Interviewer: The target is a putative DUF2513 protein from Rhodobacterales: MAEMAMWGIDMRRDDELIRKYMFEMEDAPEWVVWFMPDEGDEEGEAKYYHLRLLADEGFLQETGPNGCNFRITNAGHDFIGMMRDEGLWKQMKIRASTVVPRYGLRLLFEVGNAIVRNRLAELGVPLD

The starting antibody Fv, numbered sequentially along each chain, is: VH: EVQLVESGGGLVQPGGSLRLSCAASGFTIDDYWMSWVRQAPGKGLEWVATISDSGSEKYYLDSVKGRFTISRDSSKNTLYLQMNSLRAEDTAVYYCAPENPILGGYWGQGTLVTVSS VL: DIQMTQSPSSLSASVGDRVTITCKASQNIYKEVAWYQQKPGKAPKTLIYLASNLQTGVPSRFSGSGSGTDFTLTISSLQPEDFATYFCLQAYGTSDTFGQGTKVEIK

Predicted starting complex, target first:
Amino acid sequence: MAEMAMWGIDMRRDDELIRKYMFEMEDAPEWVVWFMPDEGDEEGEAKYYHLRLLADEGFLQETGPNGCNFRITNAGHDFIGMMRDEGLWKQMKIRASTVVPRYGLRLLFEVGNAIVRNRLAELGVPLD
Amino acid sequence: EVQLVESGGGLVQPGGSLRLSCAASGFTIDDYWMSWVRQAPGKGLEWVATISDSGSEKYYLDSVKGRFTISRDSSKNTLYLQMNSLRAEDTAVYYCAPENPILGGYWGQGTLVTVSS
Amino acid sequence: DIQMTQSPSSLSASVGDRVTITCKASQNIYKEVAWYQQKPGKAPKTLIYLASNLQTGVPSRFSGSGSGTDFTLTISSLQPEDFATYFCLQAYGTSDTFGQGTKVEIK
């Protein structure tokens, strides 16, 4: 089945939606956020898809008897910190795409870690 | 073989519009960040716009923001630059290029846009 | 916007000379610099990415160095085919910015 970008999130991860939803999670008054899409709600289904991808990689934790309860993990907060720096976020995506054209979230995060470590070294901060 | 071919340039009056095309072959443009870069006659290079690999992010030079739109058509593997409200200072050769070091040797040949009354 | 100040604007050198071109960024851009070569009437060609990495197919006489705000492109032994204009590019910010260019002429 071919996926088209004109349908919003057509089963391809959208990194800006990843960023948006993680910011929404951090800004939420609750530590655990319940979310389940209504049937036929394309935007809600796209959101749930992205929340599940974040959970698959350990940036969120999905809990509850039927899932749908999400909280941000420590790694998720680290990822958010990178996302809030627009220049860093852009460079993470460009560099990840240089390594693998269709990179995953884990590679994206590890590229971010590598960039931050290099920047710390340039500023003279010991890495050990 | 990787190839980028720009087209759609020409002579246009101030205030007019043009759409530039960049046909890609040998790679899928949706997999890479793509940019437009221009060069006014006898001048240096100036970045114009970038579209992300997913298409969800677009960045523009301040002086073209609101007038130019970067886009693509995945079915034709083609990058576009819609240029509206053209000004004399937009006169340049326009190049497309990926923002990817592996593809960094593959700039198109350029297409000339002349904005003159 | 991050400004890139490239110097010199032009230089003349003989075949075999060591040539050095510099770029200064208006803020710390770490190693997010690329260098390009452009011959008259041709599209630019990438020489160096991430300050010091040589692009595939580029002769080893080209090298890049620097981090932070000061960056250098070096041609260790200038060849006749190196007569061109050279540009640095910062790719750190959400906007890209080229230096003004350095025209290398052979004496």

All structures and binding changes here are computed predictions, not experimental observations.

Interviewer: The first step is VH p.Glu99Lys, in CDR-H3. What happens?

Designer: Glu99 only grazes the target's Ile94, yet with lysine predicted binding is far weaker, and no reliable complex emerges. Charge reversal may be the cause, since this target helix carries Lys90, Lys93 and Arg95.

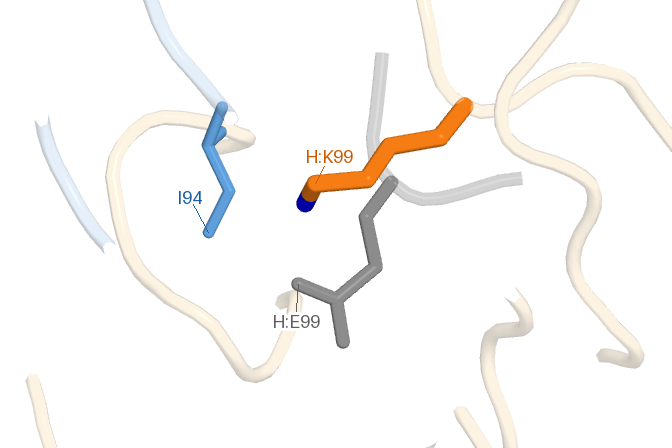
VH p.Glu99Lys beside target Ile94, with the old side chain gray, the new one orange and target residues blue, as in all close-ups. Throughout, dashed lines are the polar contacts of just the one model drawn; the text counts only contacts that most of the models share.

Interviewer: What about VH p.Trp33Tyr, in CDR-H1?

Designer: Trp33 rests against target Lys90, Lys93 and Ile94. Predicted binding is stronger with tyrosine, so this becomes the parent. Tyr33 keeps all three partners, while VH Tyr32 reaches target Ser97, VH Asp53 hydrogen-bonds to target Tyr103, and VH Glu57 pairs with target Arg19. The smaller ring may let neighbouring residues settle closer.

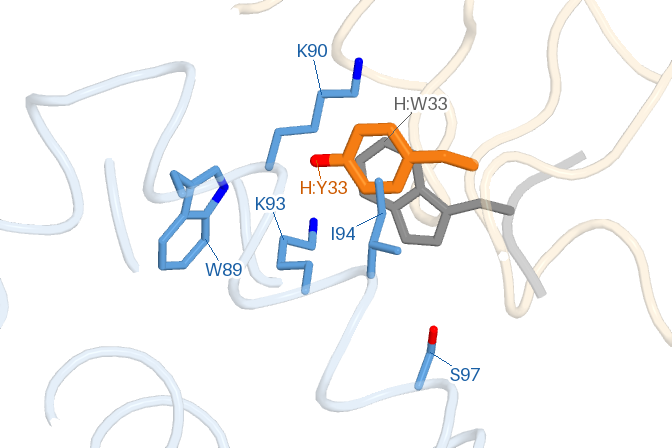
VH p.Trp33Tyr with target Lys90, Lys93 and Ile94.

Interviewer: And VH p.Glu99Gly?

Designer: In this parent, Glu99 forms a salt bridge with target Lys90. Glycine makes predicted binding much weaker and leaves the docking uncertain. It removes the acid and adds backbone flexibility, either of which could unsettle the loop.

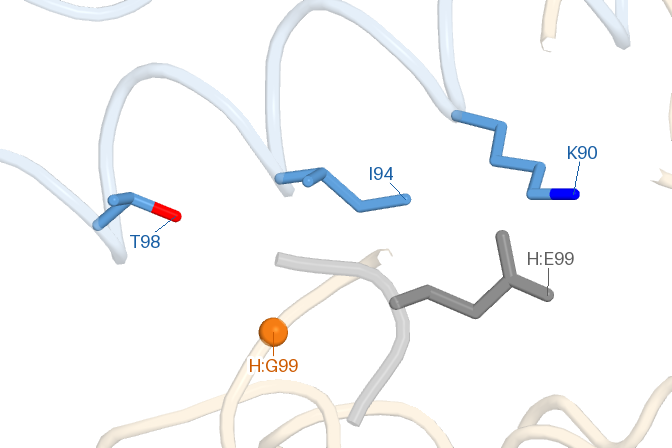
VH p.Glu99Gly with target Lys90, Ile94 and Thr98.

Interviewer: How does VH p.Ser56Arg fare together with VL p.Glu32Pro?

Designer: Ser56, in CDR-H2, brushes target Glu16. Glu32, in CDR-L1, lies against target Gln91 and forms salt bridges with Arg95 and Arg119. The pair gives far weaker predicted binding, with no dependable arrangement to inspect. Proline would remove those bridges and constrain the backbone, but the arginine could also be responsible.

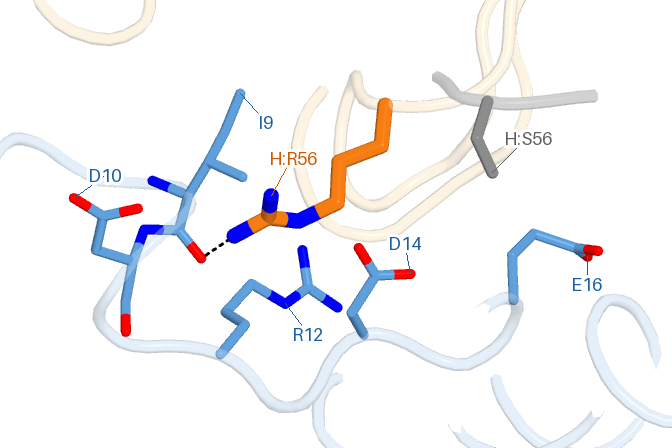
VH p.Ser56Arg with target Arg12, Asp14 and Glu16.

Interviewer: What does VH p.Ile102Met do?

Designer: Ile102, in CDR-H3, leans on target Thr98. Predicted binding is essentially unchanged, and the parent stays. Methionine makes the same contact, suggesting that either hydrophobic shape serves.

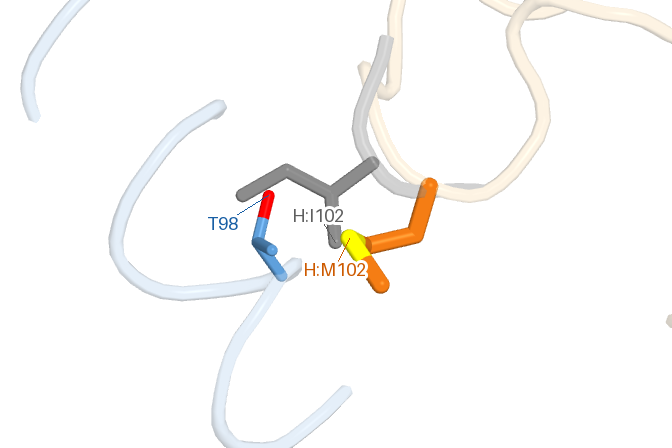
VH p.Ile102Met beside target Thr98.

Interviewer: Next come VH p.Tyr33Phe and VH p.Tyr59Gln, together.

Designer: Tyr33 covers target Lys90, Lys93 and Ile94, while Tyr59, in CDR-H2, just reaches target Glu86. Predicted binding stays about level, so neither mutation is kept. Phe33 holds the same partners, and Gln59 has no lasting contact. The ring at 33 probably matters more than its hydroxyl, though opposing effects could cancel.

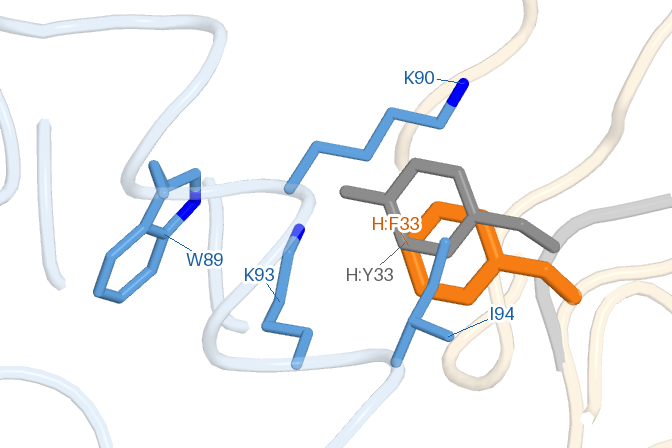
VH p.Tyr33Phe with target Lys90, Lys93 and Ile94.

Interviewer: And VH p.Tyr33Asp with VH p.Asn100Ala?

Designer: Tyr33 has those same contacts, and Asn100, in CDR-H3, hydrogen-bonds to target Thr98. Here predicted binding is far weaker, and the complex cannot be placed with confidence. An acid near lysines sounds attractive, but aspartate cannot cover their carbon chains as a ring does. Alanine also gives up the hydrogen-bonding side chain, so both mutations are suspects.

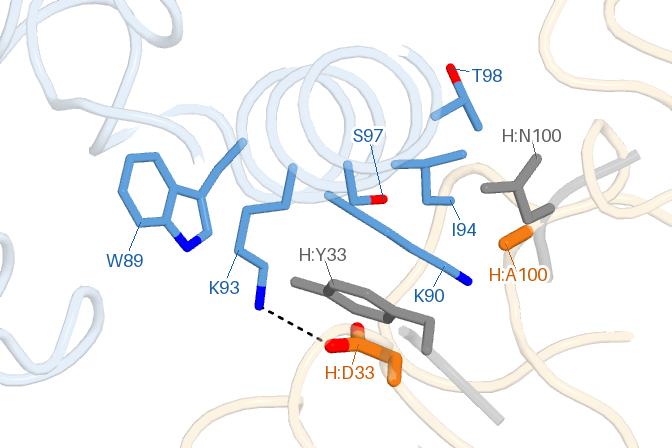
VH p.Tyr33Asp and VH p.Asn100Ala with target Lys90, Lys93, Ile94 and Thr98.

Interviewer: What follows from VH p.Pro101Tyr with VL p.Ala91Thr?

Designer: Pro101, in CDR-H3, has no persistent target contact in this parent. Ala91, in CDR-L3, hydrogen-bonds through its backbone to target Gln91. Stronger predicted binding carries both mutations forward. Tyr101 lies across target Ile94, Arg95 and Thr98, hydrogen-bonding to Arg95 and, through its backbone, to Thr98. Thr91 only skims Gln91, and VL Tyr92 loses target Arg119. The tyrosine's new surface is the likelier explanation, although it is not tested alone.

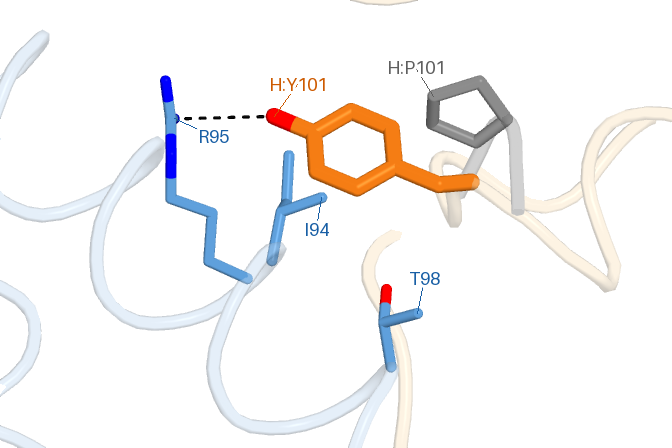
VH p.Pro101Tyr with target Ile94, Arg95 and Thr98.

Interviewer: Then VL p.Leu50Ala and VL p.Thr91Lys?

Designer: Leu50, in CDR-L2, sits against target Arg95, and Thr91 has its faint contact with target Gln91. Predicted binding comes out weaker. Lys91 makes a backbone hydrogen bond to Gln91, but Ala50 loses steady contact and VH Tyr101 loses its hydrogen bond to Arg95. Leucine may help hold that arginine in place, or the added positive charge may disturb it.

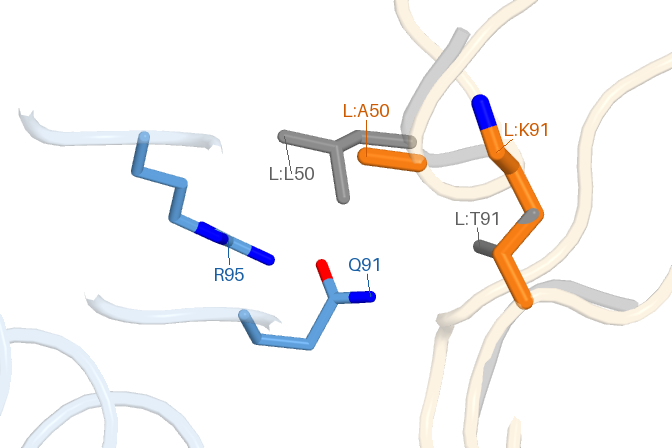
VL p.Thr91Lys and VL p.Leu50Ala with target Gln91 and Arg95.

Interviewer: How about VH p.Ser54Gly with VL p.Tyr30Phe?

Designer: Ser54, in CDR-H2, lightly touches target Asp14 and Glu16. Tyr30, in CDR-L1, rests on target Arg119. Predicted binding is stronger, making this the new parent. Phe30 spreads across Arg119, Glu122 and Leu123. Gly54 still grazes Glu16, to which VH Ser52 now hydrogen-bonds. A less polar ring may suit the leucine, and glycine may ease the loop's turn, but their shares cannot be separated.

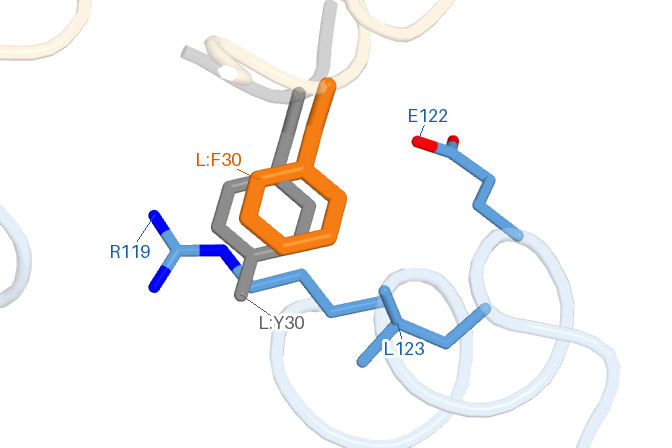
VL p.Tyr30Phe with target Arg119, Glu122 and Leu123.

Interviewer: What happens with VH p.Tyr32Leu and VL p.Phe30Asn?

Designer: Tyr32, in CDR-H1, presses on target Ser97, and Phe30 spans the patch just described. Replacing both leads to weaker predicted binding. Leu32 hardly reaches Ser97, and Asn30 only brushes Arg119 and Glu122. VL Gly93 gains a backbone hydrogen bond to target Lys90, but VH Ser52 and Tyr101 lose their bonds to Glu16 and Arg95. Reduced packing at either site could be responsible.

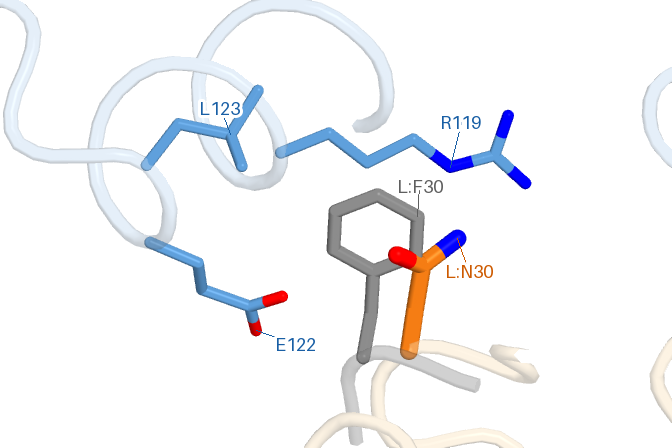
VL p.Phe30Asn with target Arg119, Glu122 and Leu123.

Interviewer: And VL p.Phe30Arg alone?

Designer: Again the starting point is a ring on target Arg119, Glu122 and Leu123. Predicted binding is weaker. Arg30 keeps only Arg119, putting two positive charges together, which probably compounds the lost packing. VH contacts shift too: Asp31, Asp53 and Ser56 gain some, while Ser52 and Glu57 let go of target Glu16.

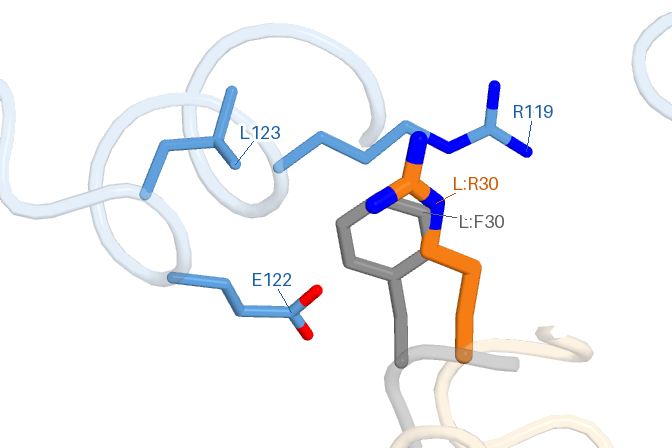
VL p.Phe30Arg with target Arg119, Glu122 and Leu123.

Interviewer: What about VL p.Phe30Val?

Designer: From the same ring contacts, the change to valine leaves predicted binding much weaker. Val30 touches target Arg119 and Glu122 but misses Leu123, and VH Tyr101 loses its hydrogen bond to target Arg95. Being hydrophobic seems insufficient without a ring's reach, though the contacts do not explain why valine fares worse than arginine.

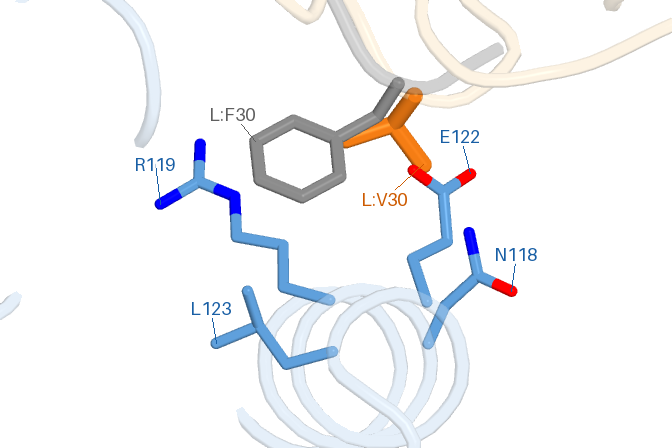
VL p.Phe30Val with target Asn118, Arg119, Glu122 and Leu123.

Interviewer: How does VH p.Glu57Leu turn out?

Designer: Glu57, in CDR-H2, forms a salt bridge with target Arg19 but also lies against the like-charged Glu16. Leucine yields stronger predicted binding and is kept. It only skims target Glu16, Arg19, Glu86 and Trp89. New hydrogen bonds join the VH Gly55 backbone to Glu16, VH Asn100 to the Ser97 backbone, and the VL Gly93 backbone to Lys90. Meanwhile VH Tyr33 loses Ile94, and VH Asp53 its bond to Tyr103. Relief of repulsion probably outweighs the lost salt bridge.

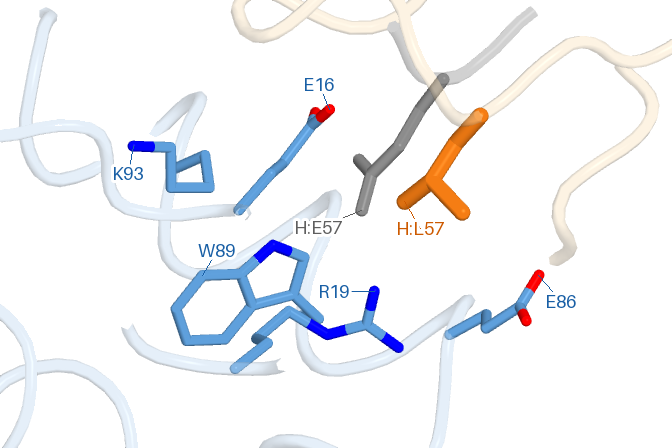
VH p.Glu57Leu with target Glu16, Arg19, Glu86 and Trp89.

Interviewer: And VH p.Glu99Tyr?

Designer: Glu99 now rests on target Ile94. With tyrosine, predicted binding is far weaker, so the parent stands. Tyr99 still meets Ile94 and VH Tyr33 regains it, but VH Ser52 and Gly54 lose hydrogen bonds to target Glu16. Lysine, glycine and tyrosine all remove the negative charge, so an acid beside this basic helix may be what matters, even without a constant salt bridge.

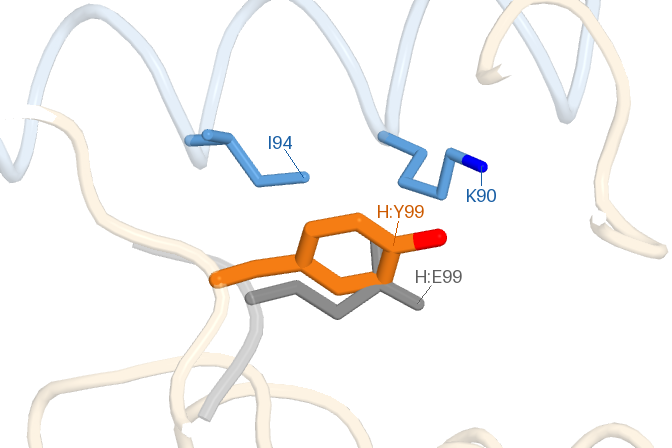
VH p.Glu99Tyr with target Lys90 and Ile94.

Interviewer: Which design is best overall?

Designer: The one carrying VH p.Trp33Tyr, p.Ser54Gly, p.Glu57Leu and p.Pro101Tyr, with VL p.Tyr30Phe and p.Ala91Thr. Its predicted binding is far stronger than the starting design's, and its interface is modelled with confidence.

Its sequence is: VH: EVQLVESGGGLVQPGGSLRLSCAASGFTIDDYYMSWVRQAPGKGLEWVATISDGGSLKYYLDSVKGRFTISRDSSKNTLYLQMNSLRAEDTAVYYCAPENYILGGYWGQGTLVTVSS VL: DIQMTQSPSSLSASVGDRVTITCKASQNIFKEVAWYQQKPGKAPKTLIYLASNLQTGVPSRFSGSGSGTDFTLTISSLQPEDFATYFCLQTYGTSDTFGQGTKVEIK

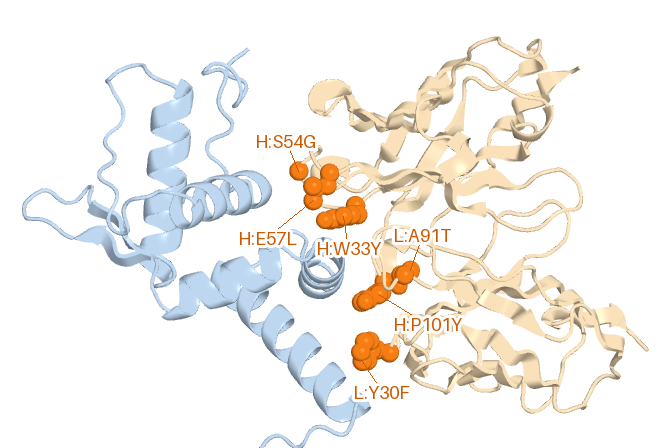
The whole final complex, with the target pale blue, the binder pale orange and side chains that differ from the start as orange spheres.

Interviewer: What does this target want from a binder?

Designer: The predictions favor aromatic rings and well-placed acids along the target helix around Lys90 to Arg95. A modest ring at VH 33 covers Lys90 and Lys93, while VH Tyr101 and VL Leu50 meet Arg95. VH Glu99 is the position most clearly worth preserving, and VL Glu32 and Asp96 supply salt bridges to Arg95 and Lys90.

On one flank, the predictions favor phenylalanine at VL 30, reaching target Arg119, Glu122 and Leu123. On the other, they favor small CDR-H2 residues that hydrogen-bond to target Glu16, with leucine in place of the acid at VH 57. VH 102 accepts isoleucine or methionine.

They argue against removing the acid at VH 99, shrinking the ring at VL 30, or placing like charges together, as at target Arg119 and Glu16. Aspartate at VH 33, proline at VL 32 and lysine at VL 91 also look risky, though each appears only alongside another mutation.